Interviewer: What surface of the target, a Veillonella flavodoxin, does this 63-residue minibinder cover?

Target: MKLVEQVLKYIVCPWRRWLHYRHEQGNMRHSLVLMTTLVLMLVTGCGSGNGGATEATGTTATTMTPQGKALVVYYSWSGHTKEMAEAIQANTGADIYRIEPKEPYTNDYDTLVRLAKEERSEGKRPAMAKAAPDLQDYDTVYLGFPNWWGDMPMLLYTFLDSVDLSGKKVVVFCTSGGSGFSDTVNTIKRLEPNATVVEGLHVRDNAIDSVSGAVSTWLGKSNK

Starting binder: DDDDDAEALREYHELMAEYRALLDRRRREGSTPELEAEIEEVERDLADYHIGPNPNRKRRRRQ

Predicted structure:
């Protein structure tokens, strides 16, 4: 079943990303390859440059930080989810990160509809153009996407596989033509069992012109 | 508004139920040109809910 995937993860990282949090193993799927390469590089003396800077000095003290920062992470095809993400950033002062695919999606609507369906049915994991940001300093992540065929775009699965959301609050937001969140919030809860995943705001594409007001109202209620 | 969102979601669920029934019929009985045309029509209607309104689609006009 998921044994091939889990064998690579469970010694170090249990799931799709286990190998990155368990520096102990170097058996994370992606981190295993990275860790073995880094070990070799350090031995060769290239590590003379940054060795001292990488000591695990005070980073462990950050566990006492009273308030973390917030990050808005989103993907958008039509720009509607981008408008929503920008409204959240404006209301929260959060940092913002746009997920971009390495291979850009078509601008043709009919082609995109078919591609989105194909990616989902095949369980694809499109590569991201840029590595995910370091999430260490963020306690809250606003995670946003358009609803594609009742699901997150498969690109969002790539992002989730590449980061560690343990201990963080994940606030889900989405845009849709009318399908709402579908099962996406529950799916994210299953993918991220160590995060606190909550349903945020959904905005229909036809109502995107009102997104700033909708976000302001939503976040104003959340301050209570 | 909330009533419009609830109506859109209900319409979406009804259309998804029709879609699943067509796919189930294809699985049980096999593909025919008529069945594939029905599936394609429902998929076009579903795209508005899944991806959003087609920005290039002209409004239906009285003709």
């Amino acid at each position: 079943m998921k044994l091939v995937e889990q064998v690579l993860k469970y010694i170090v990282c249990p799931w799709r990303r286990w190998l990155h949090y368990r520096h102990e193993q170097g058996n994370m799927r992606h981190s295993l390859v990275l860790m073995t390469t880094l070990v070799l590089m350090l031995v060769t003396g290239c590590g003379s440059g940054n060795g001292g800077a990488t000591e695990a000095t005070g980073t462990t003290a950050t566990t006492m930080t009273p308030q973390g920062k917030a990050l808005v992470v989103y993907y958008s095809w039509s720009g509607h989810t981008k408008e929503m993400a920008e409204a959240i950033q404006a209301n929260t002062g959060a940092d913002i990160y746009r997920i971009e695919p390495k291979e850009p999606y078509t601008n043709d609507y009919d082609t995109l509809v078919r591609l989105a369906k194909e990616e989902r049915s095949e369980g694809k994991r499109p590569a991201m153009a840029k590595a995910a940001p370091d999430l260490q300093d963020y306690d809250t992540v606003y995670l946003g996407f358009p609803n594609w065929w009742g699901d997150m775009p498969m690109l969002l699965y790539t992002f989730l596989d590449s980061v560690d959301l343990s201990g963080k609050k994940v606030v889900v937001f989405c845009t849709s033509g009318g399908s709402g969140f579908s099962d996406t919030v529950n799916t994210i809860k299953r993918l991220e069992p160590n995060a606190t995943v909550v349903e945020g705001l959904h905005v229909r594409d036809n109502a995107i012109d009102s997104v700033s007001g909708a976000v302001s109202t939503w976040l104003g209620k959340s301050n209570k | 508004d909330d009533d419009d969102d609830a109506e859109a979601l209900r319409e979406y669920h009804e259309l998804m139920a029709e879609y699943r029934a067509l796919l189930d019929r294809r699985r049980r009985e096999g593909s025919t040109p008529e069945l594939e045309a029905e599936i394609e029509e429902v998929e076009r209607d579903l795209a508005d809910y899944h991806i959003g309104p087609n920005p290039n689609r002209k409004r239906r006009r009285r003709q």

Designer: It covers target loops carrying Trp148, Trp149 and the Gly177 to Ser179 stretch, a helix bearing Tyr109, Val113 and Lys117, and a strand with Arg204. The binder uses two helices and the loop after them. All structures and binding effects here are computed, and would take experiments to confirm.

Interviewer: What does A47G do? The binder's Ala47 rests against target Tyr109 and Val113, and its backbone hydrogen-bonds to Tyr109.

Designer: Predicted affinity is lower, with no reliable placement on the target. Glycine probably both removes a useful methyl group and loosens the second helix.

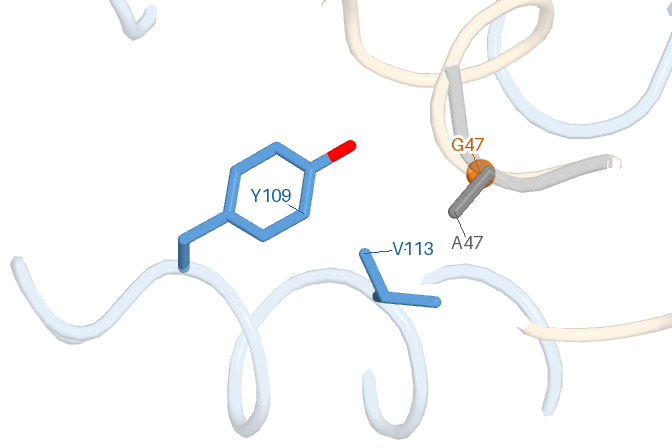
A47G overlaid on the parent's pose near target Tyr109 and Val113, with the old side chain gray, the new orange and target residues blue. These views use one predicted model apiece and draw its polar contacts as dashes; the text follows the consensus of the predictions, so the two can differ.

Interviewer: And G52L? The binder's Gly52 makes a backbone hydrogen bond to target Tyr109.

Designer: It ranks lower, and its position is uncertain. This loop may need glycine's flexibility or lack room for a side chain.

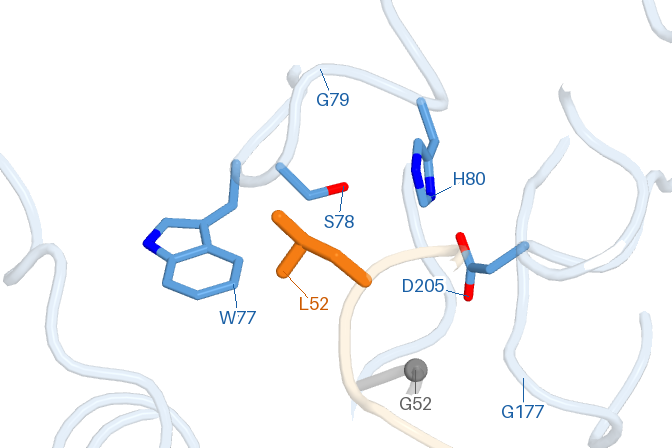
G52L overlaid on the parent's pose near target Trp77, Gly177 and Asp205.

Interviewer: Y12N changes a first-helix tyrosine that lies against target Ser179.

Designer: That design underperforms in silico and has no dependable binding mode. Asparagine likely cannot cover the target loop as the ring does.

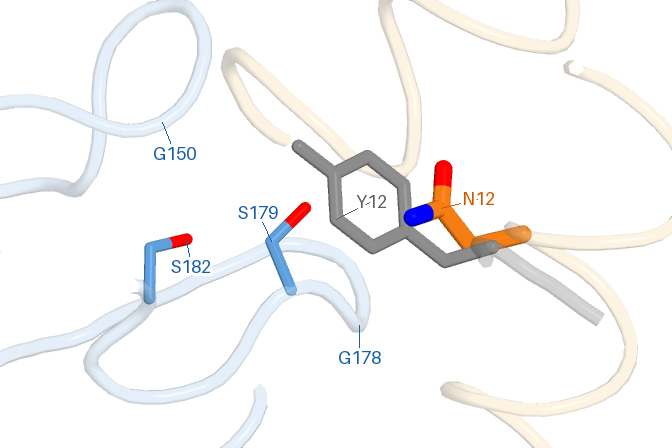
Y12N near target Gly178, Ser179 and Ser182.

Interviewer: What about L9I+Y49Q+P55S? Binder Leu9 contacts target Ser179, and Pro55 contacts Tyr109. Binder Tyr49 leans on Gly178, with backbone hydrogen bonds to Gly177 and Ser179.

Designer: It is a poorer predicted binder, with no trustworthy pose. Packing could suffer at any of these positions, so I cannot single one out.

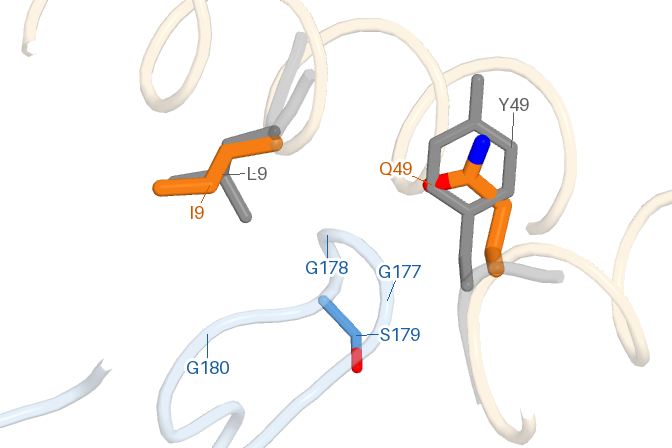
Y49Q and L9I overlaid on the parent's pose beside target Gly177 through Gly180.

Interviewer: Consider Y19D+E43D+G52E+P55L. Binder Tyr19 grazes target Lys117, while Glu43 forms a salt bridge with it and touches Trp149. Binder Gly52 and Pro55 meet Tyr109.

Designer: The set is predicted to destabilize the complex, and no clear pose emerges. Losing Gly52 again is a suspect, as is aspartate's shorter reach, but neither is isolated.

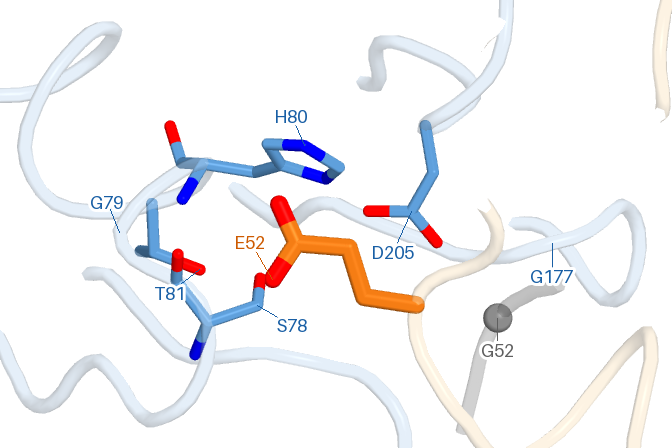
G52E overlaid on the parent's pose near target His80, Gly177 and Asp205.

Interviewer: How does H50T fare? Binder His50 sits against target Trp149 and hydrogen-bonds to the Gly150 backbone.

Designer: Predicted affinity is much higher, and this becomes the parent. Thr50 still contacts Trp149, now hydrogen-bonds to its backbone, and pairs backbone to backbone with Gly177. The binder shifts, and its Tyr49 stops packing on Gly178. A compact hydroxyl side chain seems to let it settle between the target loops.

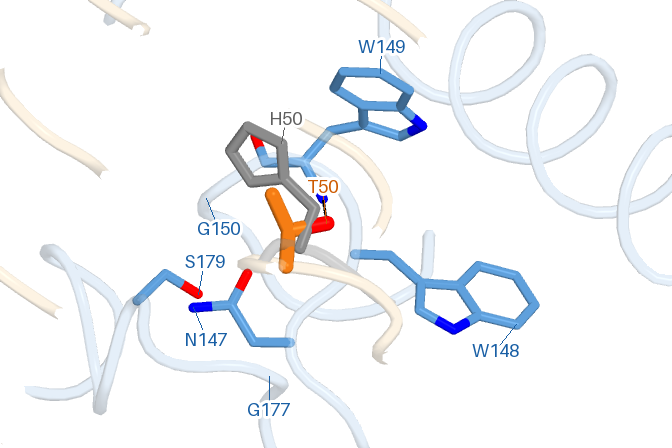
H50T near target Trp149, Gly150 and Gly177, with the old binder overlaid on the new pose.

Interviewer: Take A8L+L46A+P55R. Binder Ala8 brushes target Gly178 and Arg204, Leu46 lies on Trp149, and Pro55 on Trp77 and Tyr109.

Designer: The design ranks below the parent. In a shifted pose, Leu8 packs against Arg204, but Ala46 hardly reaches Trp149 and Arg55 has no lasting contact. Lost packing on the aromatic rings may outweigh gains elsewhere, including hydrogen bonds to Lys117 and Tyr109.

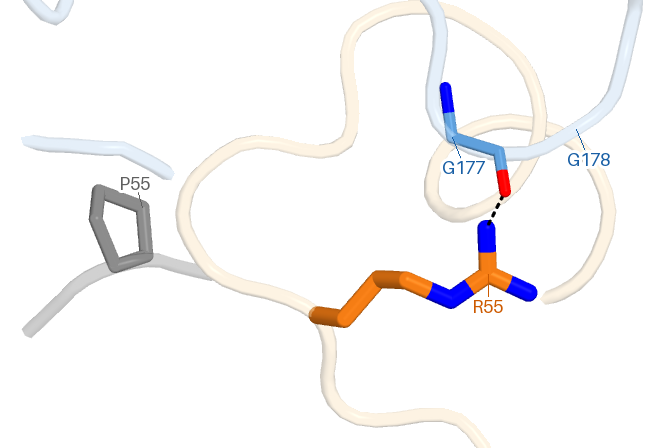
P55R with target Gly177 and Gly178, the old binder overlaid on the new pose.

Interviewer: And T50A+P53V+N56K? Binder Thr50 bridges target Trp149 and Gly177. Binder Pro53 only skims Tyr109 and Asp205, and Asn56 skims Asn107.

Designer: It underperforms in silico. Ala50 still contacts Trp149 and gains a backbone bond to Tyr109, Val53 engages Asp205, and Lys56 grazes Asp108. But the binder moves, and its residues 49 and 50 lose their backbone pairing with the target's Gly177 loop. The missing hydroxyl may contribute.

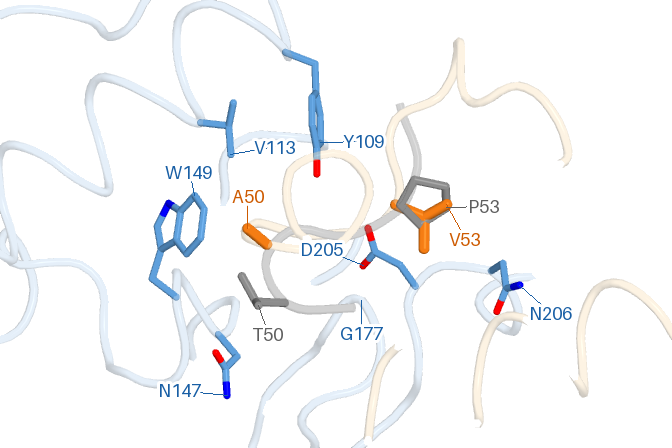
T50A and P53V near target Tyr109, Trp149, Gly177 and Asp205.

Interviewer: What happens with L9V+R27K+E43R+L46Y? Binder Leu9 touches target Ser179, Glu43 pairs with Lys117, and both Glu43 and Leu46 contact Trp149. Binder Arg27 has no regular partner.

Designer: This is a far poorer predicted binder, without a credible pose. Arg43 could repel Lys117 and Tyr46 could crowd Trp149, though their effects cannot be separated.

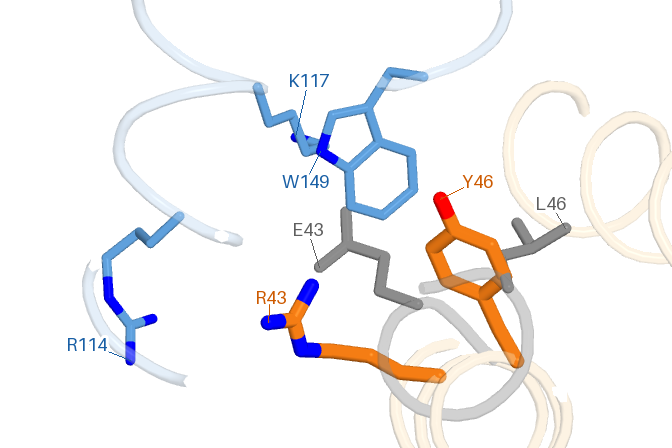
E43R and L46Y overlaid on the parent's pose near target Arg114, Lys117 and Trp149.

Interviewer: K58P alters a binder tail residue with no persistent target contact.

Designer: Predicted affinity is essentially unchanged, so the parent stays. Pro58 makes no lasting contact either, which likely explains the tolerance, although a shift brings binder Pro53 against target Asp205.

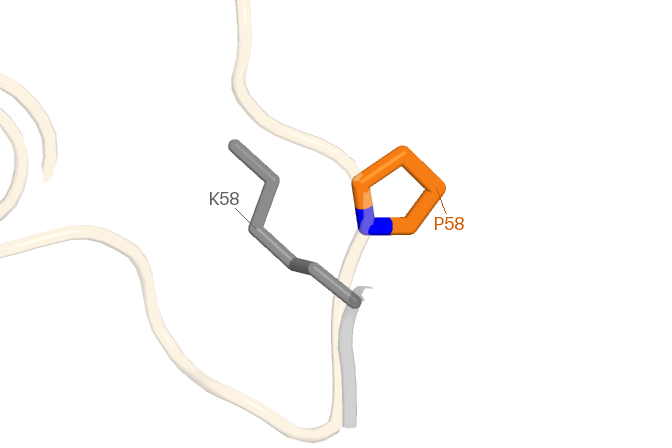
K58P, with no target residue close enough to draw.

Interviewer: And L23F? Binder Leu23, in the first helix, has no consistent target partner.

Designer: It ranks about level and is not kept. Phe23 finds no partner either. As the pose moves, binder Ala47 replaces Glu43 against target Trp149 and Pro53 meets Asp205, apparently for no net gain.

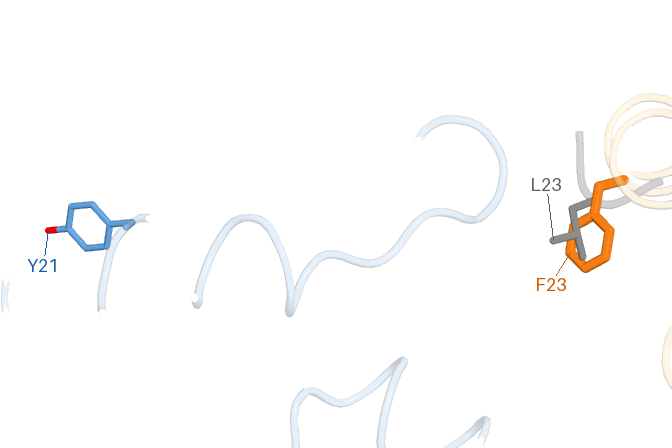
L23F near target Tyr21.

Interviewer: What of R28Y+A47E+I51N? Binder Arg28 grazes target Val4 and Leu8, Ala47 touches Val113, and Ile51 nestles among Tyr109, Val113, Trp148 and Trp149.

Designer: Predicted affinity is much lower, and the placement is unreliable. Putting a charge and an amide against that hydrophobic patch plausibly costs both packing and hydration.

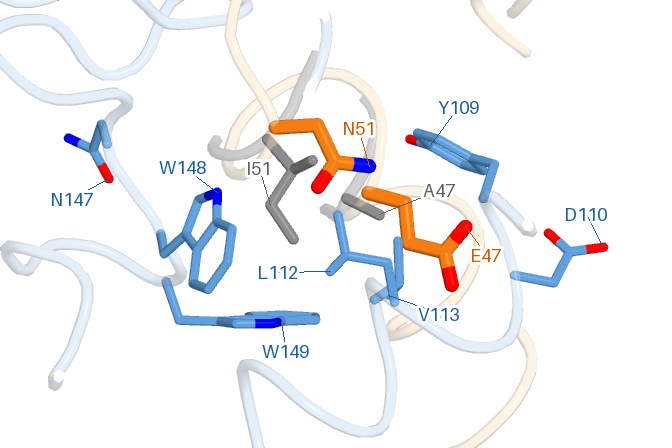
I51N and A47E overlaid on the parent's pose near target Val113, Trp148 and Trp149.

Interviewer: How about E29Q+Y49R+I51L? Binder Glu29 has no stable contact, Tyr49 bonds through its backbone to target Gly177, Gly178 and Ser179, and Ile51 occupies that hydrophobic patch.

Designer: It outperforms the parent in silico and replaces it. Gln29 stays unengaged, and Arg49 keeps the backbone bonds. Leu51 trades Tyr109 for Leu112 and adds a backbone bond to Asn147. Binder Ala8, Ala47 and Thr50 gain packing on Gly178, Trp149 and Asn147, respectively. A snugger fit may explain it, but the credit cannot be divided.

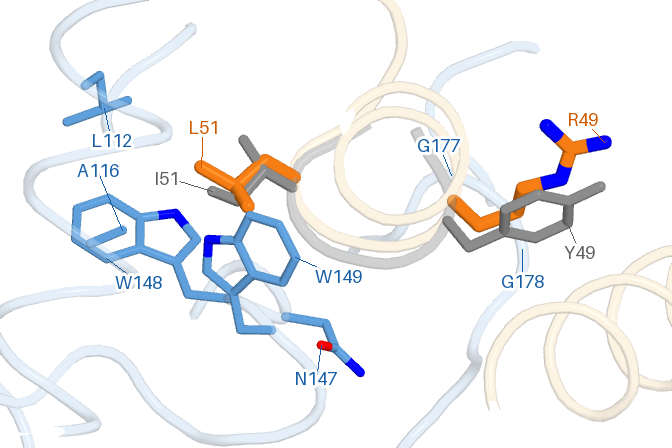
I51L and Y49R near target Leu112, Asn147, Trp148 and Gly177.

Interviewer: And D4E+E43S+T50S? Binder Asp4 brushes target Arg204, and Glu43 meets Lys117 and Trp149. Binder Thr50 packs against Asn147 and Trp149, hydrogen-bonding to Trp149 and Gly177.

Designer: The predicted complex is less stable. Glu4 gains a salt bridge to Arg204, but Ser43 offers Lys117 only a hydrogen bond. Ser50 hydrogen-bonds to Asn147, Trp149 and Gly177 yet loses threonine's packing, and binder Ala8 leaves Gly178. Polar contacts alone seem insufficient here.

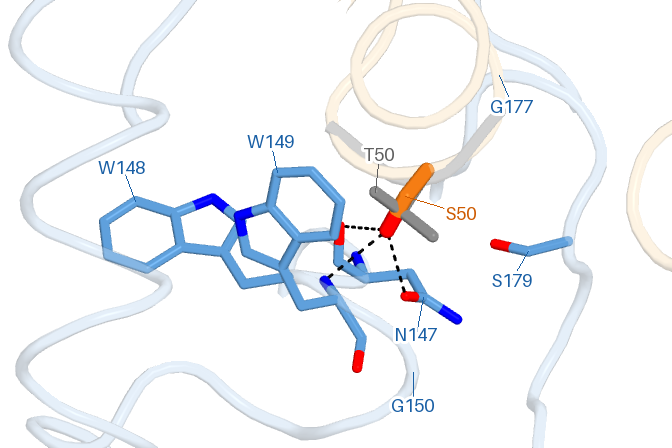
T50S near target Asn147, Trp149 and Gly177.

Interviewer: What does D4S+A47L+D48T do? Binder Asp4 lightly touches target Arg204, Ala47 contacts Val113 and Trp149, and Asp48 skims Tyr109 and Gly177.

Designer: It ranks lower. Ser4 and Thr48 remain marginal, while Leu47 also reaches Tyr109. The binder shifts, its Tyr12 gaining Ser182 while Ala8 loses Gly178 and Leu51 loses Leu112. The larger residue at 47 may wedge the helix out of place.

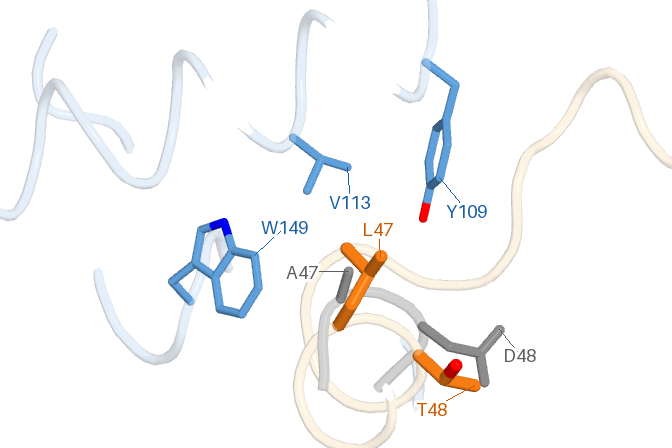
A47L and D48T near target Tyr109, Val113 and Trp149.

Interviewer: And L46I+D48E+R49Y+L51I? Binder Leu46 rests on target Trp149, Asp48 skims Tyr109 and Gly177, and Arg49 holds the Gly177 loop through its backbone. Binder Leu51 contacts Leu112, Val113, Trp148, Trp149 and Asn147.

Designer: This is a better predicted binder and becomes the parent. The pose shifts, with Ile46 and Glu48 keeping their predecessors' contacts. Tyr49 retains the backbone bonds and adds packing on Gly178, while Ile51 keeps Val113, Trp148 and Asn147 but loses the others. The contacts don't clearly explain the gain.

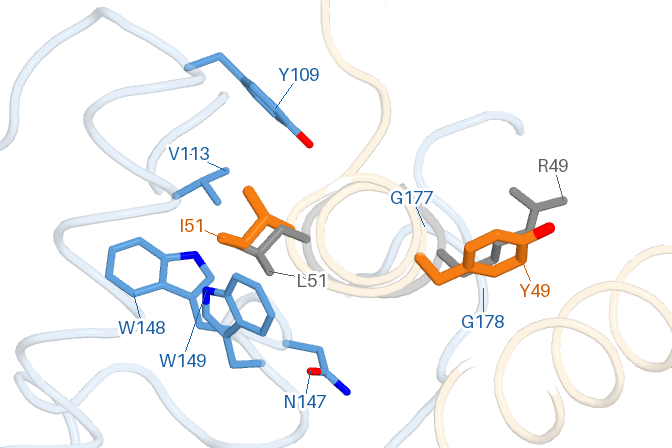
L51I and R49Y near target Val113, Trp148, Gly177 and Gly178.

Interviewer: Which design is best overall?

Designer: That last one, which ranks far above the start and has a confidently predicted interface. Positions 49 and 51 have reverted, leaving E29Q+L46I+D48E+H50T, of which only H50T is assessed alone.

Final binder: DDDDDAEALREYHELMAEYRALLDRRRRQGSTPELEAEIEEVERDIAEYTIGPNPNRKRRRRQ

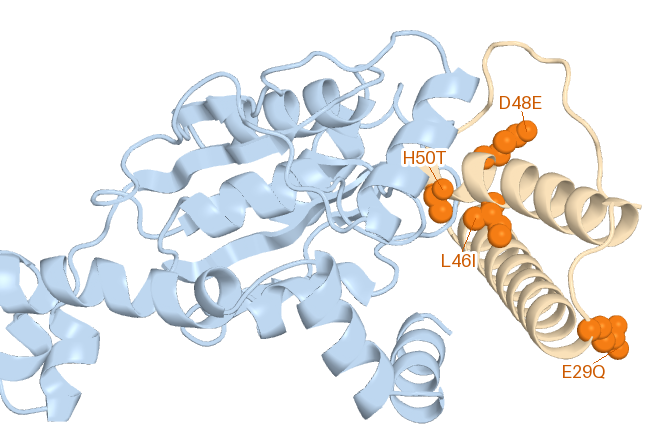
The final complex, with the target pale blue, the binder pale orange and side chains that differ from the start as orange spheres.

Interviewer: So what does this target want from a binder?

Designer: The predictions favor threonine at binder position 50, combining hydrogen bonding with packing at target Trp149. Around it they favor leucine or isoleucine at 46 and 51, and alanine at 47, against the tryptophans and Val113. Position 49 grips the Gly177 loop mainly through its backbone, accommodating tyrosine or arginine.

On the flanks, the favored designs keep binder Glu43 and Asp5 opposite target Lys117 and Arg204, Leu9 and Tyr12 over Ser179, and Gly52 and Pro55 beside Tyr109. They avoid replacing Gly52, shrinking Tyr12 and putting glycine at 47. Less certainly, since these changes come in groups, they avoid polar residues at 47 and 51, bulk at 47 and positive charge at 43.